# Designing a minibinder for a DUF4440 protein

The target is a DUF4440 domain-containing protein from Dyadobacter.

Target sequence: MKSKINGIPMKKIVLFSFLTFCSFCSYAQASFSRPQDATECSNTFFKAMLDEDTNMLNDILSDDFSIVSFDGQQVDREMLTQGVAQGYITVDSGMISSTRTKNYGDVGVITGTWNVRGKIENNSFQNAVTYTVVSVKKGGSWKISTVQLTPVR

Starting binder sequence: SPLDESNRETDMFMKALPGGLKLILLRETYKIAGKKIYFIYVFLNGEEVIHQPITEEKFNELVEKTKSGEITTLEDIIKVLESN

In silico complex, binder last:
Amino acid sequence: MKSKINGIPMKKIVLFSFLTFCSFCSYAQASFSRPQDATECSNTFFKAMLDEDTNMLNDILSDDFSIVSFDGQQVDREMLTQGVAQGYITVDSGMISSTRTKNYGDVGVITGTWNVRGKIENNSFQNAVTYTVVSVKKGGSWKISTVQLTPVR
Amino acid sequence: SPLDESNRETDMFMKALPGGLKLILLRETYKIAGKKIYFIYVFLNGEEVIHQPITEEKFNELVEKTKSGEITTLEDIIKVLESN
């Protein structure tokens, strides 16, 4: 089908891609666009913040979503999505660590640590926080109801 | 089940790189099974262009070199992935 690529036989490239793909197909699901469990829903929220993806936030945040920020301020769904859309808050990098999930059927409670770097109103920040995310499956899809961020220090 | 969500711990490194490039490095630890599994995701202007399992060694190298600024382009990422 495709011709050789500059000195590398197409057979070699196809075989490598196939073997890698098959080894992990049944396990690895690309679920950043459609989370399959509470953990993936939480991971998708953090990715959407990095990507500044307000469409994804609108898809995964419940109508009554709120987040308590590291300064104790409660921010509702509209305030968060507008803040992201307008560039008021940006996330530049992050390490999400020790994510663990308690699953209660249609409710998941996800906890972990987030070391995050970004900007708020053009001012750089770097914070280490613990987080709790409450995710709820409703109508066949996982949504995020609540995020709590707590400063480590 | 040893692979159940409740027995899984996740670590995820994420960074926005120049030119609309986003790097995500995921490590799943299954405590009961005693296994760690590593993945890379790369997005270019919102489109997923790389999604594959990687070795622990490549995961660590990608994290380290991305933090240091040695990795900034898709070519840089591909060089690590194709090394060996």

All structures and outcomes here are computed predictions, and none has been tested by experiment.

## 1. What does H51K do on the binder's fourth strand?

Result: Predicted affinity is higher, and this mutant becomes the running best. His51 only grazes target Gln29 and Ala30, whereas lysine rests against Gln29, perhaps because its flexible chain reaches farther.

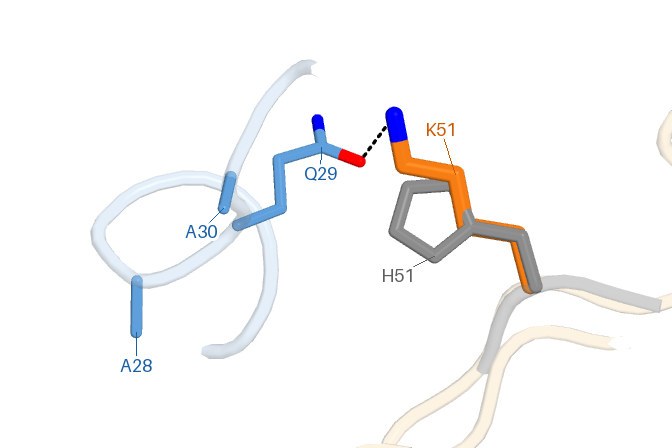
H51K near target Ala28, Gln29 and Ala30, with the old side chain gray, the new one orange and the target blue. These views use one predicted model apiece and draw its polar contacts as dashes; the discussion ignores those that don't recur across predictions.

## 2. How does D11S+M14I+Y41V fare?

Result: Predicted affinity is much lower. On the binder's first strand, Ser11 keeps a hydrogen bond to target Ser98, and Ile14 still meets target Phe46, Leu50 and Ile96. On the third strand, valine loses Tyr41's hydrogen bond to the backbone of target Ala30 and most of its contact with Phe32. That loss may matter, but no change is isolated.

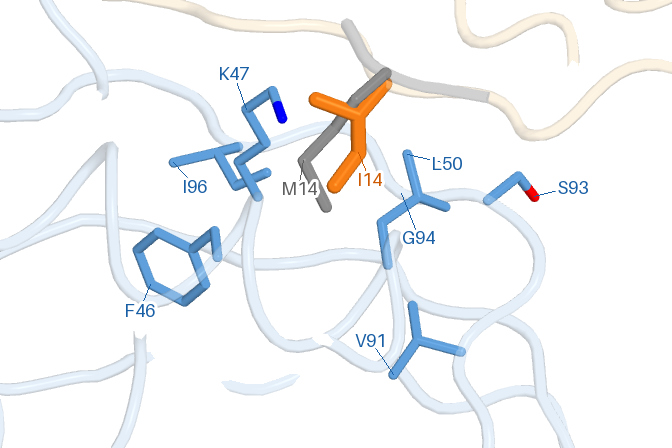
M14I among target Phe46, Leu50, Gly94 and Ile96.

## 3. What if D11K reverses a charge on the first strand?

Result: Predicted affinity is about the same, so the running best stands. Lysine trades aspartate's hydrogen bond to the backbone of target Ser98 for packing against Met95, while binder Glu9 loses its salt bridge to target Arg100. Gains and losses may cancel.

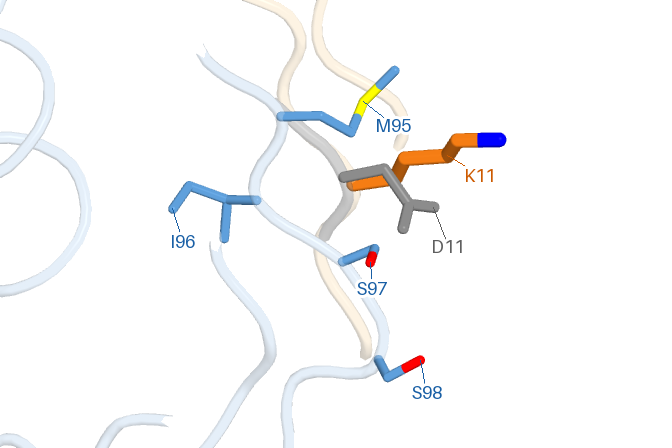
D11K beside target Met95 through Ser98.

## 4. What comes of K15F+K51D?

Result: This mutant has lower predicted affinity. Binder Lys15, on the first strand, lies against target Ser93, but phenylalanine merely brushes target Leu50. Asp51 gives up the contact with target Gln29. Either change could be responsible.

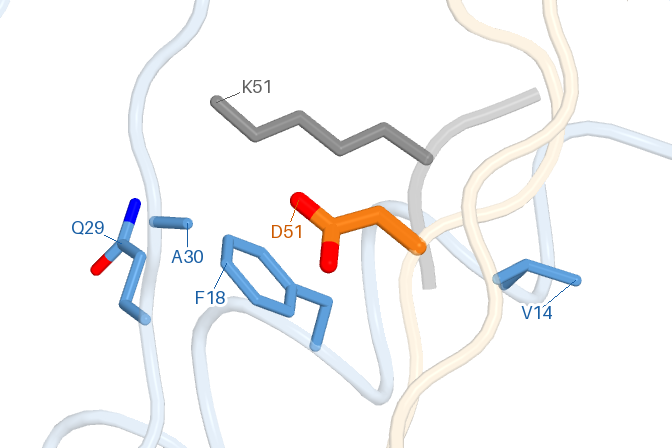
K51D with target Val14, Phe18, Gln29 and Ala30.

## 5. How does E5G affect the first helix?

Result: Predicted affinity is lower. Although near the like charge of target Asp37, binder Glu5 hydrogen-bonds to target Ala38, Thr39 and Asn103. Glycine has no side chain to make those bonds and may also loosen the helix.

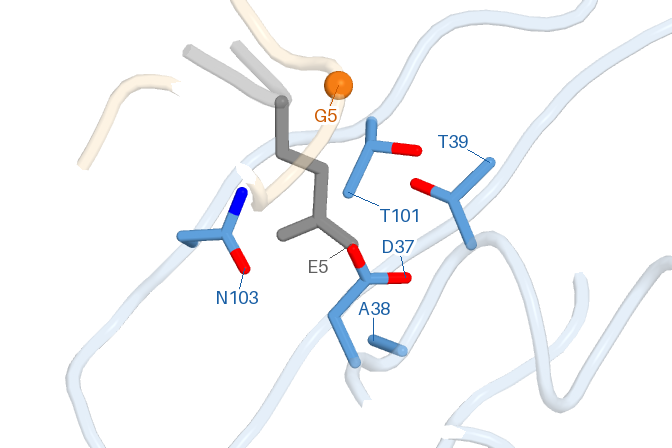
E5G near target Asp37, Ala38, Thr39 and Asn103.

## 6. What happens with D11K+I24T?

Result: Predicted affinity is higher, and both changes are carried forward. Lys11 lies along target Met95 and Ser97. On the second strand, Thr24 keeps isoleucine's contact with target Lys47 but leaves Phe32. The binder shifts, and its Lys22 gains bonds to target Leu50 and Glu52. Since D11K alone is neutral, the smaller, polar threonine probably matters, by itself or together with Lys11.

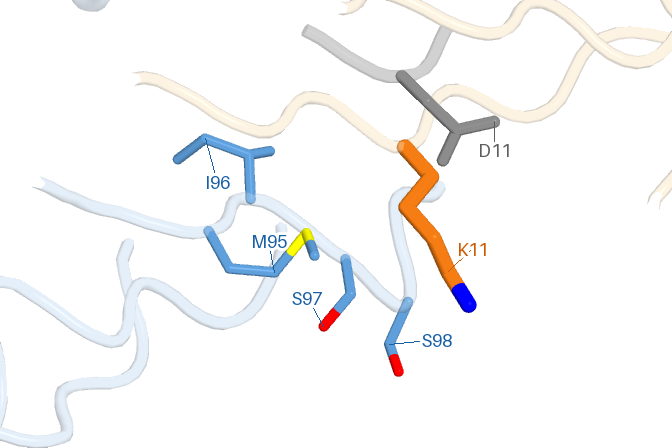
D11K alongside target Met95, Ile96, Ser97 and Ser98.

## 7. Does F13L make a difference?

Result: Predicted affinity hardly moves, and the change is not kept. The binder shifts, but leucine touches target Met95 as Phe13 does, suggesting that this first-strand contact needs no aromatic ring.

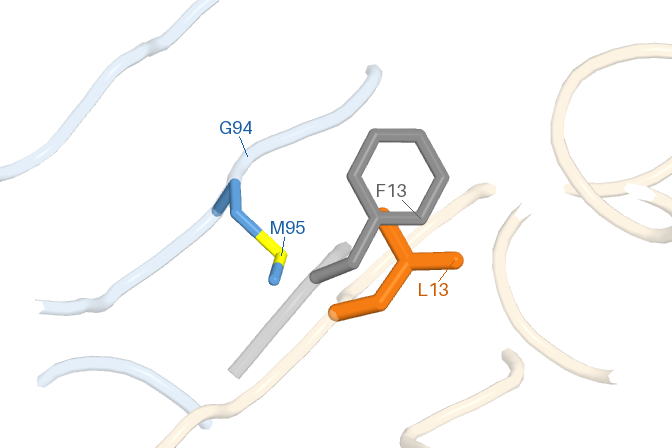
F13L beside target Gly94 and Met95.

## 8. Where does K15Y+L23K+F43N lead?

Result: Predicted affinity is far lower. In the running best, binder Lys15 meets target Ser93, Leu23 grazes target Leu50, and Phe43 leans on target Lys47. The mutant cannot be placed reliably, so its contacts are unknown. Making two hydrophobic strand residues polar may unsettle the binder's fold.

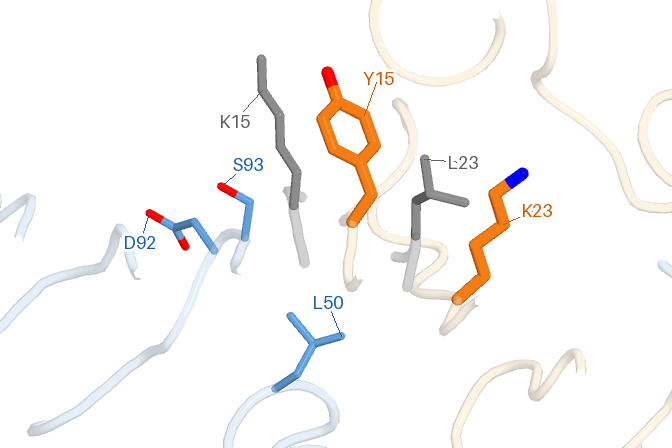
K15Y+L23K with target Leu50, Asp92 and Ser93.

## 9. What is the effect of M14L+I37F?

Result: Predicted affinity is essentially unchanged, and the running best stays. Leu14 preserves methionine's contacts with target Phe46, Leu50 and Gly94, as might be expected of a similarly sized hydrophobic residue. Binder position 37, on the third strand, has no lasting target contact either way.

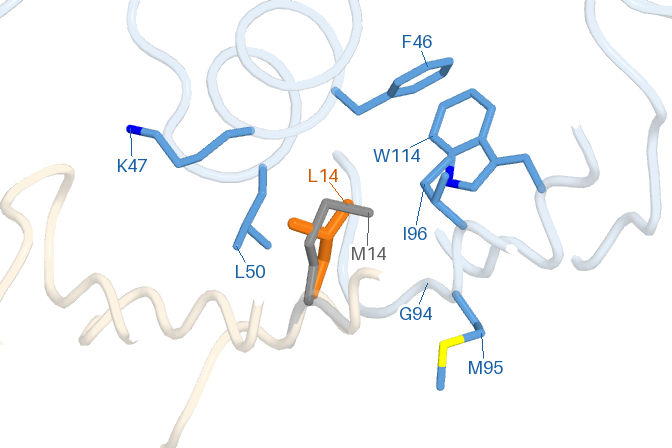
M14L among target Phe46, Leu50, Gly94 and Trp114.

## 10. What does E48V do on the fourth strand?

Result: The mutant has similar predicted affinity and is set aside. Binder Glu48 has no stable target partner here, and valine's new contact with target Gln29 brings no evident benefit.

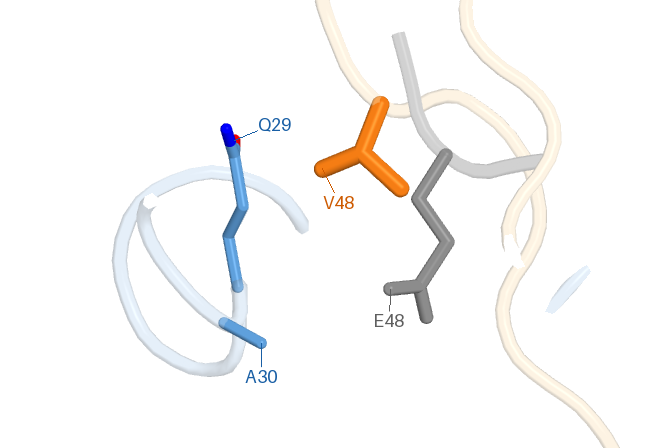
E48V near target Gln29 and Ala30.

## 11. How does K22M fare on the second strand?

Result: Predicted affinity is lower. Methionine keeps Lys22's packing against target Leu50 but loses the hydrogen bond to that residue's backbone and the salt bridge to target Glu52. Lysine's charged tip appears to be what counts.

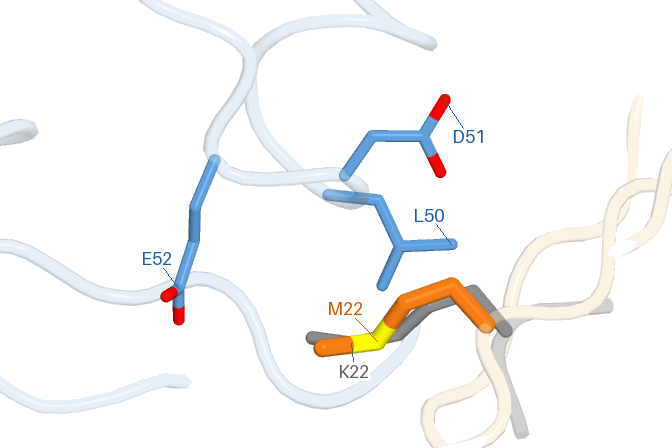
K22M beside target Leu50, Asp51 and Glu52.

## 12. What follows from K11L+M14N+K15F on the first strand?

Result: Predicted affinity is much lower, and no dependable binding position emerges. The original residues touch target Met95, Ser97, Phe46, Leu50, Gly94 and Ser93. Polar Asn14 plausibly suits the hydrophobic patch at target Phe46 and Leu50 poorly, though the other changes may contribute.

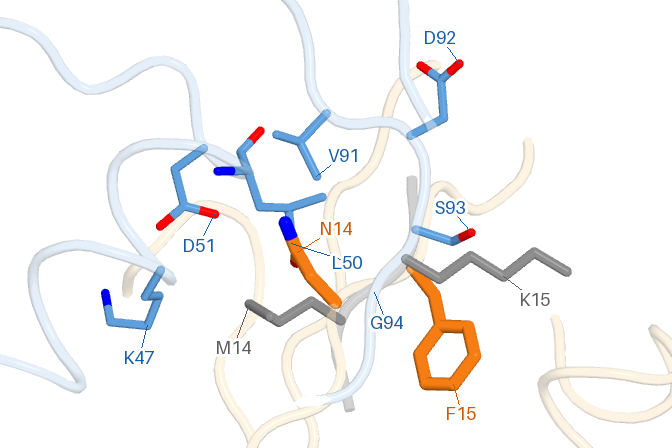
M14N+K15F overlaid on the earlier pose, near target Leu50, Ser93 and Gly94.

## 13. What about K11H+T24R?

Result: This mutant has far lower predicted affinity. Binder Lys11 normally meets target Met95 and Ser97, and Thr24 meets target Lys47, but the mutant's placement is uncertain. A large, positive arginine could crowd or repel Lys47, although histidine's share is unknown.

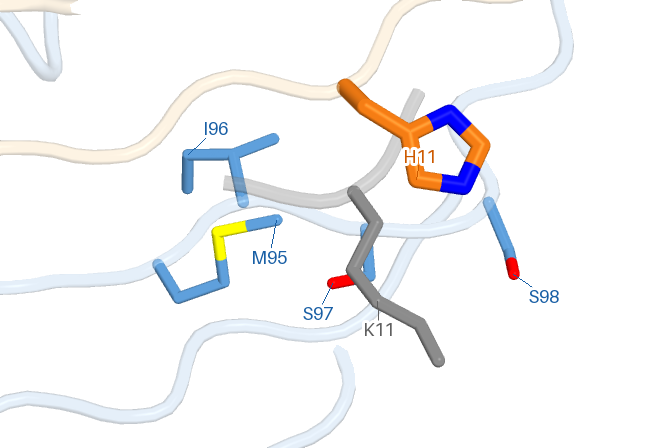
K11H beside target Met95 through Ser98.

## 14. What does F13L+M14L+A33S do?

Result: Predicted affinity is higher, making this the running best. Leu13 retains the contact with target Met95, Leu14 retains those with target Phe46, Leu50 and Gly94, and loop position 33 stays off the interface. The binder shifts: its Thr10 gains a hydrogen bond to target Asn43 and its Tyr41 reaches target Lys47, while its Glu5 loses bonds to the target backbone. Both leucines appear earlier in neutral mutants and A33S is never tried alone, so the credit belongs to the combination.

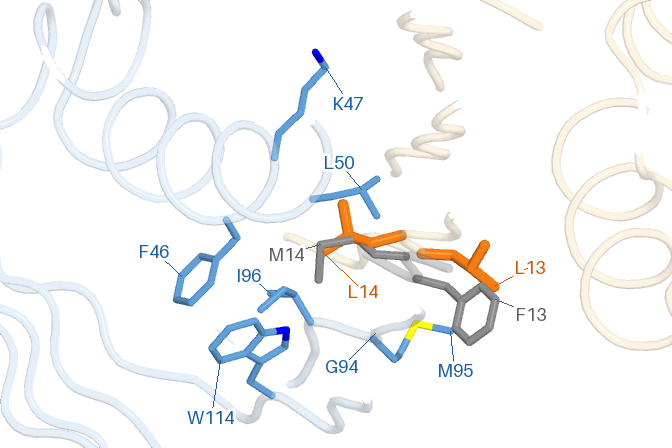
F13L+M14L with target Phe46, Leu50, Gly94 and Met95.

## 15. Does I78T matter in the third helix?

Result: Predicted affinity stays level, and the change is dropped. Neither isoleucine nor threonine holds a contact with the target from this position.

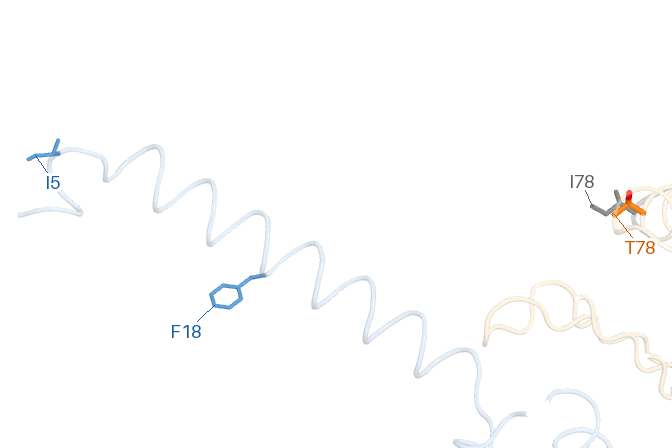
I78T with target Ile5 and Phe18.

## 16. How does S6L+E9Q+L23Q turn out?

Result: Predicted affinity is much lower. In the running best, binder Ser6 and Glu9 hydrogen-bond to target Asn103 and Ser98 respectively, while Leu23 skims target Leu50. The mutant has no trustworthy bound arrangement, so contacts cannot identify the cause.

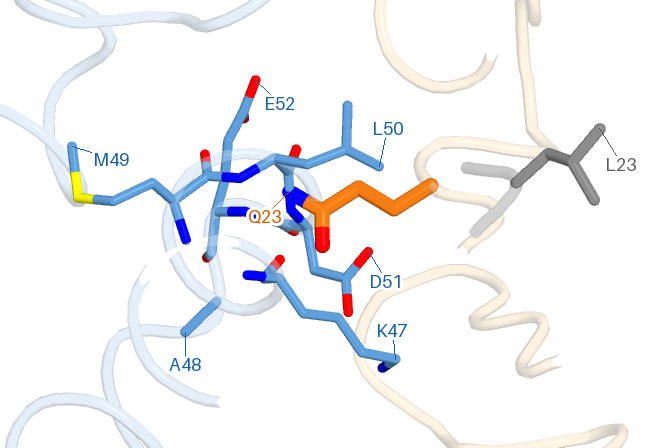
L23Q overlaid on the earlier pose, near target Lys47 through Glu52.

## 17. What happens with K51R?

Result: Predicted affinity is about the same, so lysine stays. Binder Lys51 by now has no persistent target contact. Arginine approaches the like charge of target Lys47 at no apparent cost.

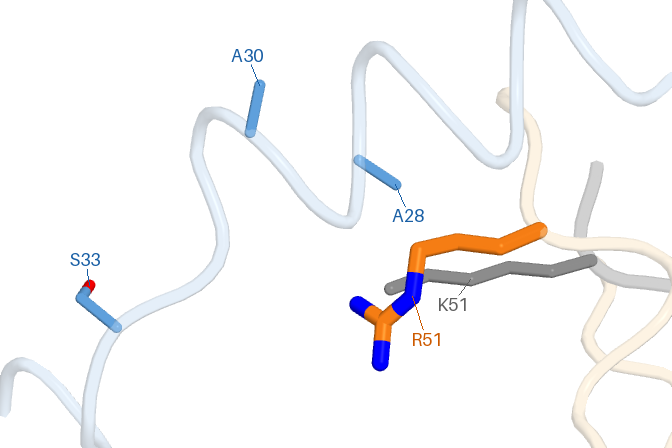
K51R with target Ala28, Ala30 and Ser33.

## 18. What comes of E47T+E48I on the fourth strand?

Result: The pair gives lower predicted affinity. Binder position 47 stays clear of the target, but Glu48 now has a salt bridge to target Lys47, which isoleucine cannot form. The binder also shifts, parting its Thr10 from target Asn43. The bridge may explain the contrast with E48V, where there is none to lose, though E47T could contribute.

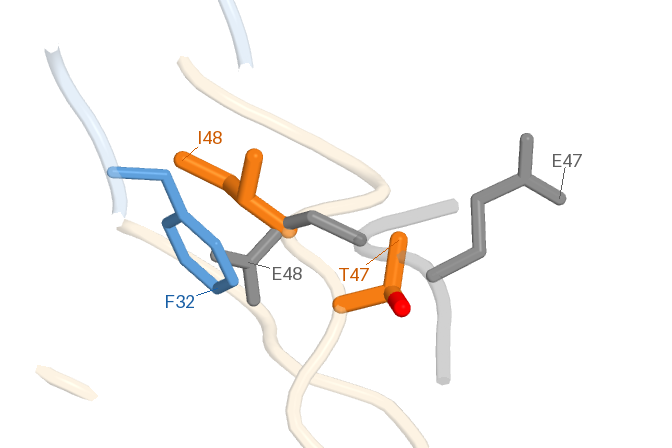
E47T+E48I with target Phe32, the old binder overlaid on the new pose.

## 19. What is the effect of E9L+L23W+K31M?

Result: Predicted affinity is far lower. Leucine loses Glu9's hydrogen bond to target Ser98 and its packing against Thr99. Binder positions 23 and 31 lose their faint contacts with target Leu50 and Thr99, and the binder shifts. The missing bond or tryptophan's bulk could be to blame, but neither is tested separately.

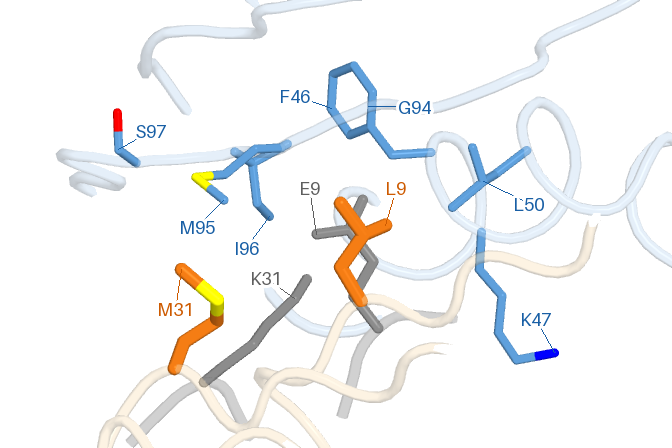
E9L+K31M with target Phe46, Leu50 and Met95, the old binder overlaid on the new pose.

## Which design is best overall?

Mutant 14, carrying D11K+F13L+M14L+I24T+A33S+H51K, is the best, with much higher predicted affinity than the starting design.

Final binder sequence: SPLDESNRETKMLLKALPGGLKLTLLRETYKISGKKIYFIYVFLNGEEVIKQPITEEKFNELVEKTKSGEITTLEDIIKVLESN

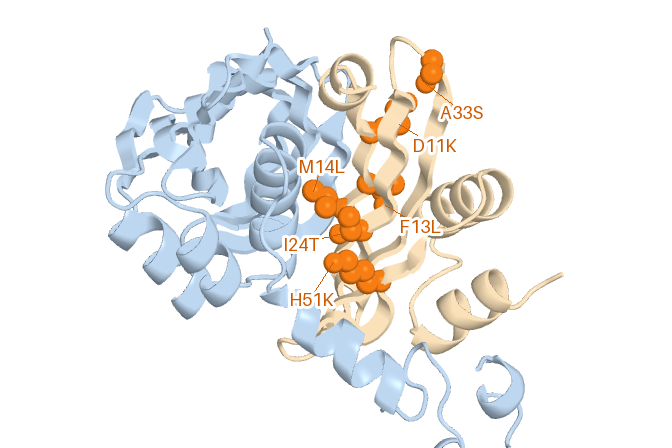
The final complex, with the target pale blue, the binder pale orange and side chains that differ from the start as orange spheres.

## What does this target want from a binder?

The predictions favor a first strand whose backbone pairs with target Asp92, Gly94 and Ile96. Along it, binder Met12 covers target Ile96, leucine or phenylalanine at 13 meets target Met95, and leucine or methionine at 14 fits against target Phe46 and Leu50.

Around this strand they favor polar partners: binder Arg8 for target Asp37, Glu9 for the backbone of target Ser98, Thr10 for target Asn43, and positive Lys22 for target Glu52. Target Lys47 is met by the binder's small Thr24, aromatic Tyr41 and acidic Glu48. Lysine or arginine serves at binder position 51.

They disfavor removing the charge at binder position 22, or putting glycine at 5 while Glu5 is hydrogen-bonded. More tentatively, since these changes appear only in combinations, they argue against isoleucine or asparagine at 14, aromatics at 15, arginine at 24, aspartate at 51, and replacing binder Glu9, Leu23, Tyr41 or Phe43.